How does a small helical protein cover a patch of hydrophobic side chains while accommodating the charged and polar groups around it? That is the problem posed by this largely helical site on a MerR family transcriptional regulator from Gammaproteobacteria.

Target sequence: MYIGAVAKQTGLSIKAIRLYEEWGLISAPIRKGRYRTYSATDIKQLLLIKEAKTLGIKLSQLKDLFTEGEQAAQLESVQQFLLNIKADFQRQISELEDKLVRLDACIDGLDTCESRA

Starting minibinder, 66 residues: PTLNLPPEARLYYLALWIVAMLLMKESERREKEAEREGGSEKEKREIKAEREEAEAIFAYIFSNLQ

The two are predicted to dock like this:
């Protein structure tokens, strides 16, 4: 399957698919002549990467994890990666809570203005 | 086009995919080093076993992503 059909099937842009290959998030596709061909396995990997984005995982975190040459493939490395993702989620929760506090203050200010009438 | 999975299963398969990718990347790195330096037969068997484990994990994940 060529990249245009893969993009339509996955909902990813051609640029995104090429970037993921460049970053080592998928294996280099098999070529027939000048054209990249993508297997069913390649497409499922692209869908997993898309799912990671949907969950809020930064693809640069995956790139960094996969391109480091001195680290061993150990459960500890995966655990630390997942803990970093958890910390990012906790930070996002805190940011939303701060926005809610600011919104409440804004709403209270409007009520104060109206009640002076 | 999204994976048709419950939320907890999505994270589980993603974690397994990460493990499999790390195993694959490490086996590729070790294979290149062994080819350059003439690795032992024990080391070559370990590299092959690691790659086979990664491939088994991929097969498991992809069989469940229908």
């Amino acid at each position: 399957m060529y990249i245009g059909a893969v993009a339509k099937q996955t909902g990813l842009s051609i640029k995104a698919i090429r970037l993921y290959e460049e970053w080592g998030l998928i294996s280099a596709p098999i070529r027939k002549g000048r054209y990249r061909t993508y297997s069913a396995t390649d497409i499922k990997q692209l869908l997993l990467i898309k799912e990671a984005k949907t969950l809020g995982i930064k693809l640069s975190q995956l790139k960094d994890l996969f391109t480091e040459g001195e680290q061993a493939a150990q459960l500890e490395s995966v655990q630390q990666f997942l803990l970093n993702i958890k910390a990012d989620f906790q930070r996002q929760i805190s940011e939303l809570e701060d926005k809610l506090v600011r919104l409440d203050a804004c709403i209270d200010g409007l009520d104060t203005c109206e009640s002076r009438a | 086009p999204t994976l048709n999975l419950p939320p907890e299963a999505r994270l589980y398969y993603l974690a397994l995919w990460i493990v499999a990718m790390l195993l694959m990347k490490e086996s590729e790195r070790r294979e290149k080093e062994a080819e350059r330096e003439g690795g032992s037969e024990k080391e070559k068997r370990e590299i092959k076993a690691e790659r086979e484990e990664a491939e088994a994990i991929f097969a498991y994940i992809f069989s469940n992503l229908q």

All structures and binding outcomes here come from computational prediction rather than measurement. Each round mutates the binder and compares the result with the template, the best design so far.

## Round 1: P1H

Q: What does P1H do to binding?

A: It leaves predicted binding about the same, and the template stays. The backbone of binder Pro1, in the terminal loop, hydrogen-bonds to target Lys50. His1 has no lasting contact, which suggests that this bond contributes little.

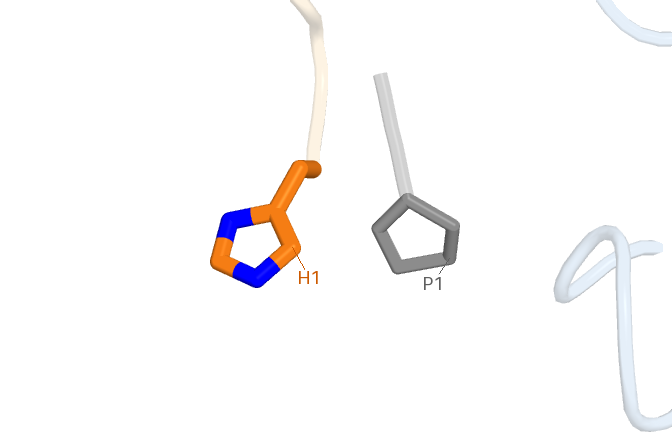
P1H, with the old binder laid onto the new pose, the old side chain gray and the new orange; target residues, blue in close-ups, are too distant to appear here. Dashes in these pictures mark polar contacts in a single prediction; only those that persist from model to model count as bonds in the text.

## Round 2: L14Y+V19H

Q: In the model, does L14Y+V19H tighten or loosen the complex?

A: It loosens it, and both mutations are dropped. On the binder's first helix, Leu14 rests against target Ala52 and Val19 against target Val78. The variant cannot be placed reliably. Larger, more polar rings may suit these nonpolar contacts poorly, but their effects cannot be separated.

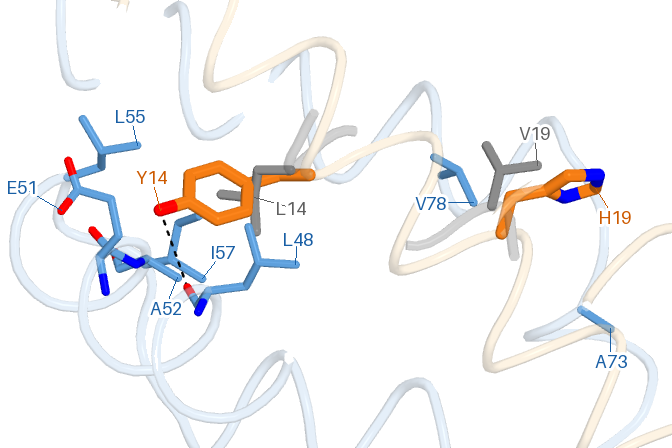
L14Y+V19H, with target residues including Ala52, Leu55 and Val78.

## Round 3: L11I+M21E

Q: Should I expect L11I+M21E to leave binding intact, or change it?

A: Expect a change for the worse, so the template stands. Binder Leu11 meets target Leu55, and binder Met21 meets target Phe66. No dependable pose emerges for the variant. A carboxylate beside an aromatic ring could be costly, as could the altered branching at position 11.

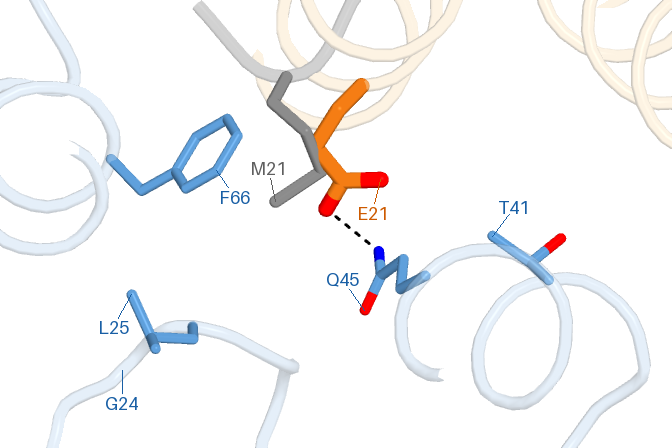
M21E, with target residues including Leu25, Gln45 and Phe66.

## Round 4: R29K+E50D

Q: Does R29K+E50D raise, lower or preserve binding?

A: It roughly preserves predicted binding and is not adopted. Binder Arg29 and Glu50, one on each helix, have no stable partner on the target. Lys29 only grazes target Gly69, and Asp50 stays unengaged. Both mutations conserve charge, which probably helps explain the indifference.

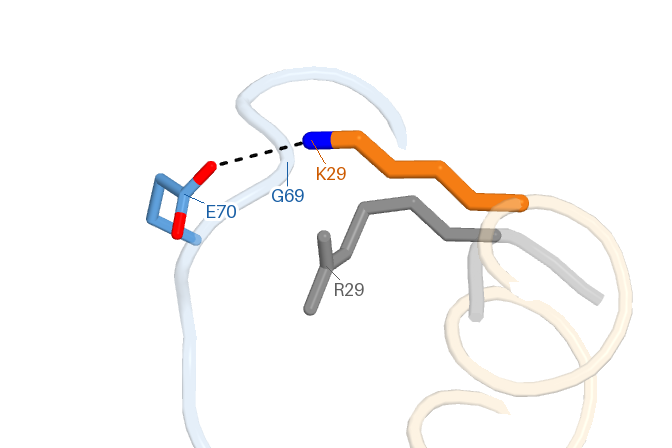
R29K, with target Gly69 and Glu70.

## Round 5: P1G+L23K

Q: Would P1G+L23K make a stronger or a weaker candidate?

A: Stronger, by prediction, and it becomes the template. Binder Gly1 loses the bond to target Lys50 and merely brushes Gln9, Thr10 and Leu47. Where binder Leu23 hardly reaches target Ala73, Lys23 lies against target Gln74. Binder Glu50 gains a hydrogen bond to that glutamine, and binder Ile18 reaches target Phe66. Lysine may suit this polar edge, though neither mutation is tested alone.

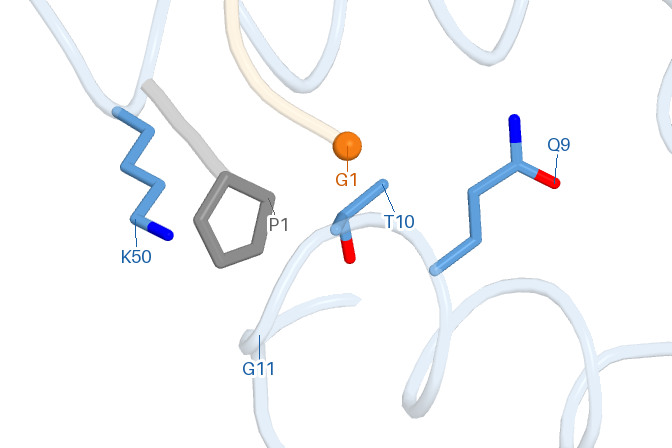
P1G, with target Gln9, Thr10, Gly11 and Lys50.

## Round 6: I18Y+F62L

Q: What effect does I18Y+F62L have on binding?

A: It severely impairs predicted binding and is discarded. Binder Ile18 nestles among target Leu62, Phe66, Val78 and Phe81. Binder Phe62, on the second helix, covers target Thr41, Lys44 and Gln45. With no trustworthy pose for the variant, one can only infer that tyrosine crowds the first site or leucine underfills the second.

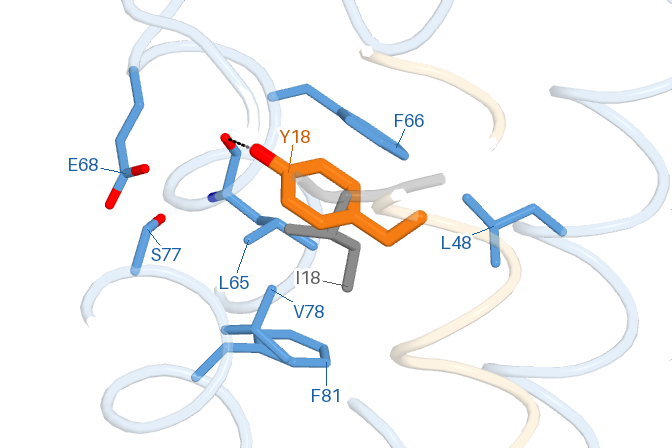
I18Y, with target residues including Phe66, Val78 and Phe81.

## Round 7: L22F+F62V

Q: Does L22F+F62V tighten or loosen the modelled complex?

A: It loosens the modelled complex greatly, so the template stays. Binder Leu22 touches target Leu65, Phe66 and Gln74, where a rigid ring may not fit. Valine at binder position 62 offers much less surface to target Thr41, Lys44 and Gln45. The variant's placement is uncertain, and either mutation could be responsible.

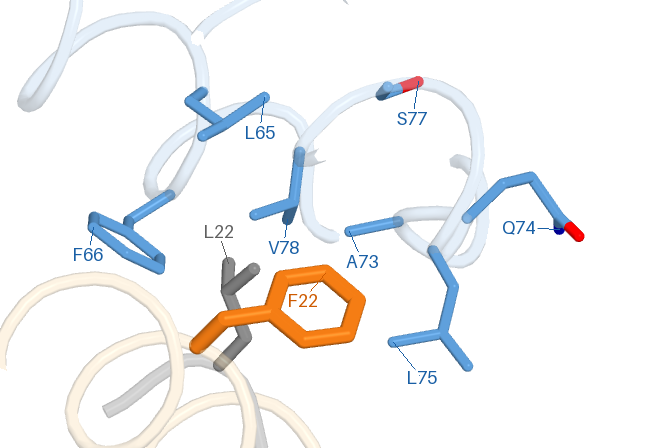
L22F, with target residues including Leu65, Phe66 and Gln74.

## Round 8: K25L+L65W

Q: Should I expect binding to change with K25L+L65W?

A: Yes, the prediction is far worse, and neither is kept. Binder Lys25 hydrogen-bonds to the backbone of target Gly24 and leans on Phe66; a leucine side chain cannot form that bond. Binder Leu65, in the end loop, sits against target Leu48, where tryptophan may be too bulky. Both explanations are tentative, since the model finds no convincing arrangement.

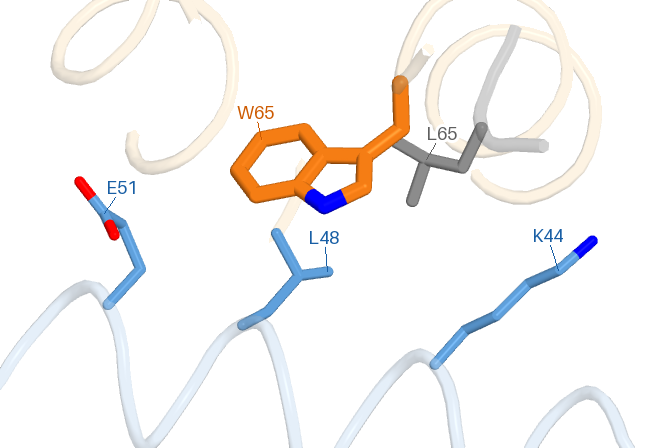
L65W, with target Lys44, Leu48 and Glu51.

## Round 9: L65F

Q: Is binding raised, lowered or preserved by L65F?

A: Predicted binding is lowered, so leucine stays. Binder Phe65 touches target Lys44 and Leu48 but lacks leucine's backbone hydrogen bond to Lys44. Binder Leu3 also loses target Leu47 and Leu48, and binder Ile18 loses target Val78. The ring seems to fit at the expense of other packing.

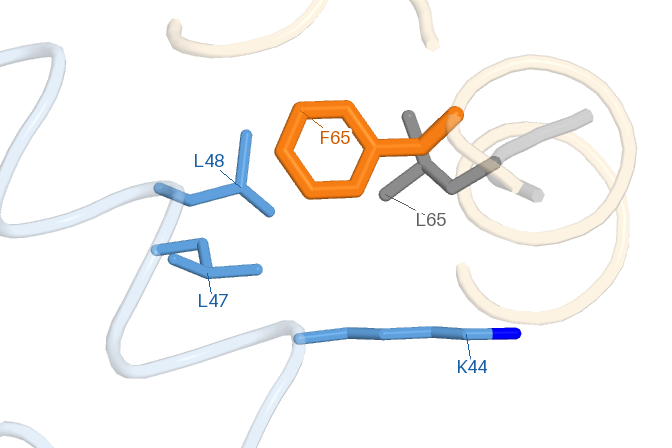
L65F, with target Lys44, Leu47 and Leu48.

## Round 10: V19L

Q: Would the V19L variant be a stronger or a weaker candidate?

A: Stronger, the model suggests, and it is the new template. Binder Leu19 keeps valine's contact with target Val78 and adds Gln74, probably through its longer reach. Binder Leu22, Lys23 and Glu50 give up that glutamine, but Leu22 now touches target Ala73 and Lys23 hydrogen-bonds to the alanine's backbone. Binder Met21 also gains target Leu25.

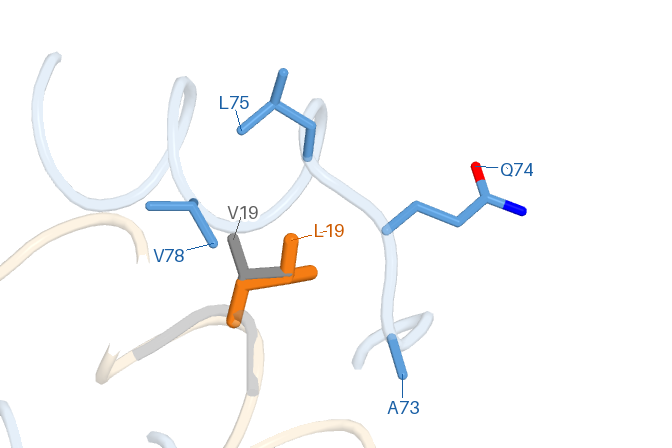
V19L, with target Ala73, Gln74, Leu75 and Val78.

## Round 11: G1L+I18Y

Q: How does G1L+I18Y affect binding?

A: It sharply impairs computed binding and is set aside. Binder Leu1 packs against target Leu47, which glycine only skims, and forms a backbone hydrogen bond with Gln9. Binder Tyr18 keeps target Val78 and Phe81 but trades Leu62 and Phe66 for Leu65. Binder Trp17 and Met21 lose target Phe66 too. Together with round 6, this casts suspicion on tyrosine without isolating it.

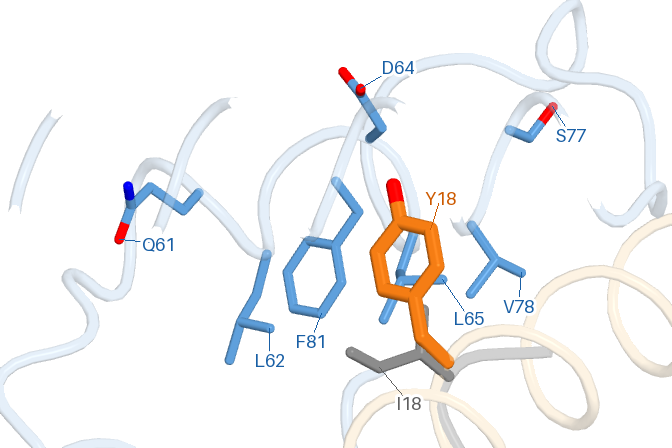
I18Y, with target residues including Leu62, Leu65, Val78 and Phe81.

## Round 12: R10W+L19G

Q: In the model, is the complex tighter or looser with R10W+L19G?

A: Much looser, and the template is retained. Binder Trp10 touches target Leu48 and Glu51 but cannot replace arginine's salt bridge to Glu51. Binder Gly19, lacking a side chain, scarcely reaches target Gln74 and Val78 and may destabilize its helix. Either loss could matter.

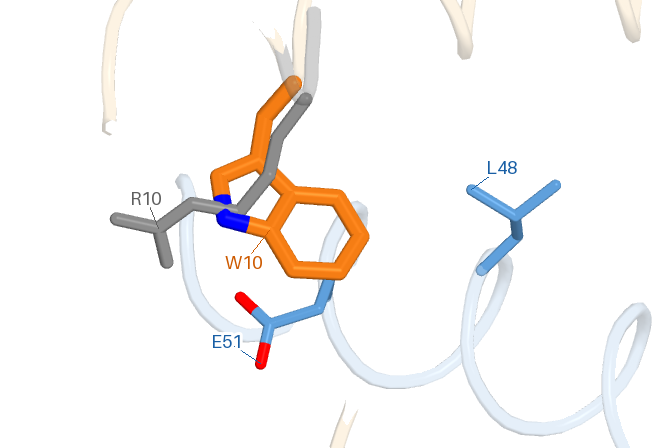
R10W, with target Leu48 and Glu51.

## Round 13: L22I+I61V

Q: Should I expect L22I+I61V to leave binding as it is?

A: Expect a change for the better; both mutations join the template. Binder Ile22 meets target Leu65, Phe66 and Ala73 just as leucine does, and binder position 61 still only brushes target Leu48. These contacts do not explain the gain. A subtle resettling might: binder Gly1, Leu11 and Leu14 gain target Lys50, Leu55 and Leu48 respectively, although binder Ile18 loses target Phe66 and Phe81.

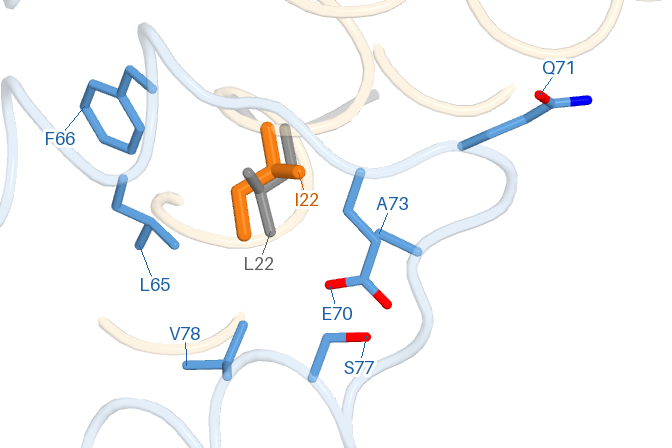
L22I, with target residues including Leu65, Phe66 and Ala73.

## Round 14: L19Q

Q: Does L19Q raise, lower or preserve binding?

A: It lowers predicted binding steeply and is not kept. Binder Leu19 spans target Ala73, Gln74, Leu75 and Val78, whereas Gln19 retains only Val78. The binder shifts, and its Leu11 leaves target Leu55. An amide is costly to withdraw from water without a hydrogen-bond partner, which probably explains the preference for leucine.

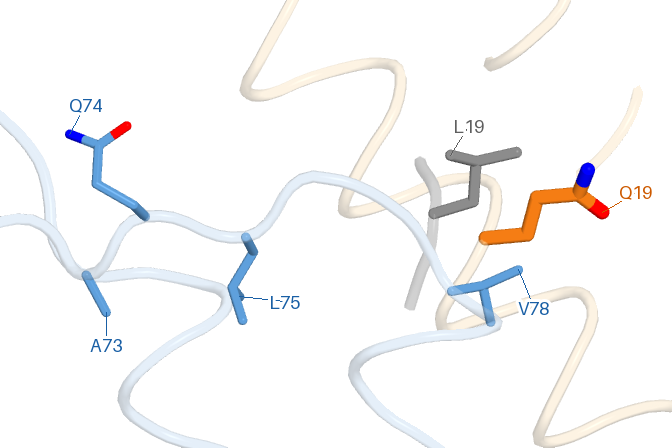
L19Q, with target Ala73, Gln74, Leu75 and Val78.

## Round 15: L11N+F62H

Q: Is L11N+F62H a stronger or a weaker candidate?

A: Far weaker in the prediction, so the template holds. Binder Asn11 keeps only a glancing contact with target Leu55. Binder His62 retains target Thr41 and Lys44 but loses Gln45, which also loses its hydrogen bond with binder Trp17. Both mutations remove nonpolar surface, a plausible cause that cannot be apportioned between them.

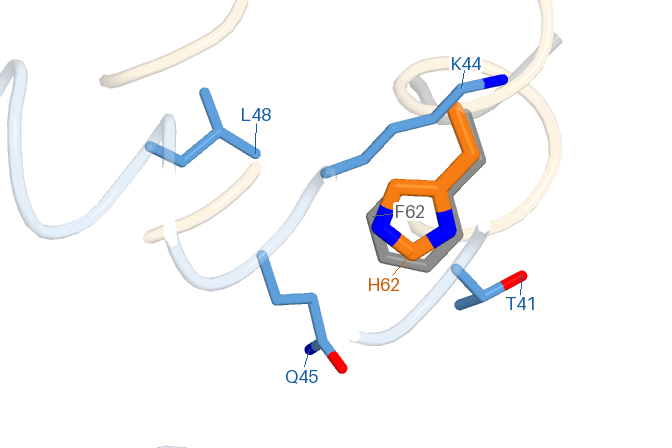
F62H, with target Thr41, Lys44, Gln45 and Leu48.

## Round 16: L11R+L14R

Q: What does L11R+L14R do to binding?

A: It greatly impairs modelled binding and is dropped. Binder Leu11 covers target Leu55, while binder Leu14 fits against target Leu48, Glu51 and Ala52. The variant has no reliable pose. Burying long, charged side chains here probably costs more than any attraction to Glu51 repays.

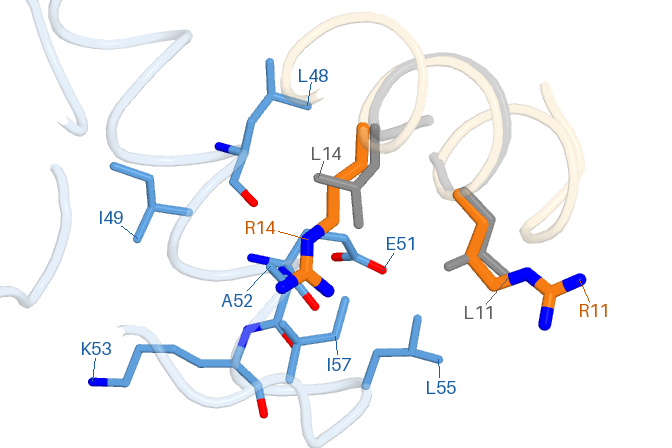
L11R+L14R laid onto the earlier design's pose, with target residues including Leu48, Glu51, Ala52 and Leu55.

## Round 17: L14Y

Q: Does L14Y alone tighten or loosen the computed complex?

A: It loosens the computed complex drastically, so binder Leu14 stays. The model cannot settle the variant's position, but tyrosine is plausibly too large or polar for the space beside target Leu48, Glu51 and Ala52. This mutation may therefore also contribute to the decline in round 2.

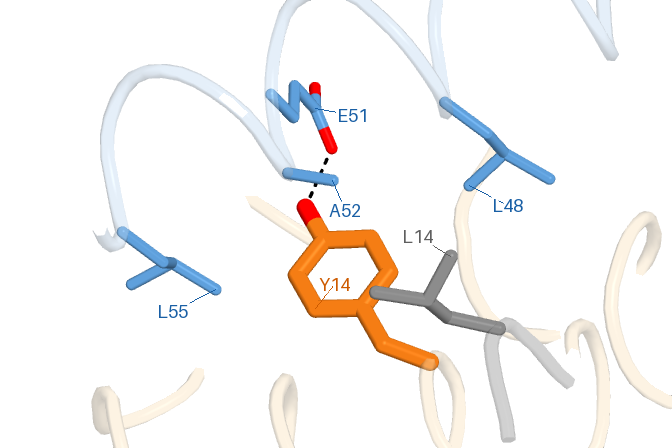
L14Y, with target Leu48, Glu51, Ala52 and Leu55.

## What the target wants

The best design is the round 13 template, which carries P1G+V19L+L22I+L23K+I61V. It ranks far above the start, and its interface is predicted with confidence.

Final sequence: GTLNLPPEARLYYLALWILAMIKMKESERREKEAEREGGSEKEKREIKAEREEAEAIFAYVFSNLQ

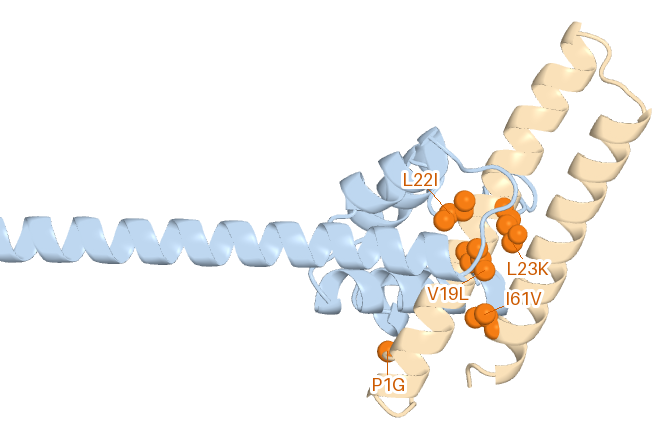
The final complex, with the target pale blue, the binder pale orange and side chains that differ from the start as orange spheres.

The predictions favor a hydrophobic face on the binder's first helix. Its Leu11 and Leu14 cover target Leu55 and Ala52, its Trp17 bridges target Leu48 and Phe66, and its Ile18, Leu19, Met21 and Ile22 fill in around target Phe66 and Val78. Single mutations give the clearest evidence, favoring leucine over tyrosine at binder position 14, over valine or glutamine at 19, and over phenylalanine at 65.

Around that face, the favored design pairs binder Arg10 with target Glu51 and offers binder Lys23 and Lys25 to the target's backbone. It also lays the ring of binder Phe62 across target Thr41, Lys44 and Gln45. Support for these choices comes only from paired mutations.

Overall, the predictions favor keeping those polar links at the edge and closely fitting nonpolar side chains in the centre, while avoiding new charges, polar groups or bulky rings on the hydrophobic face.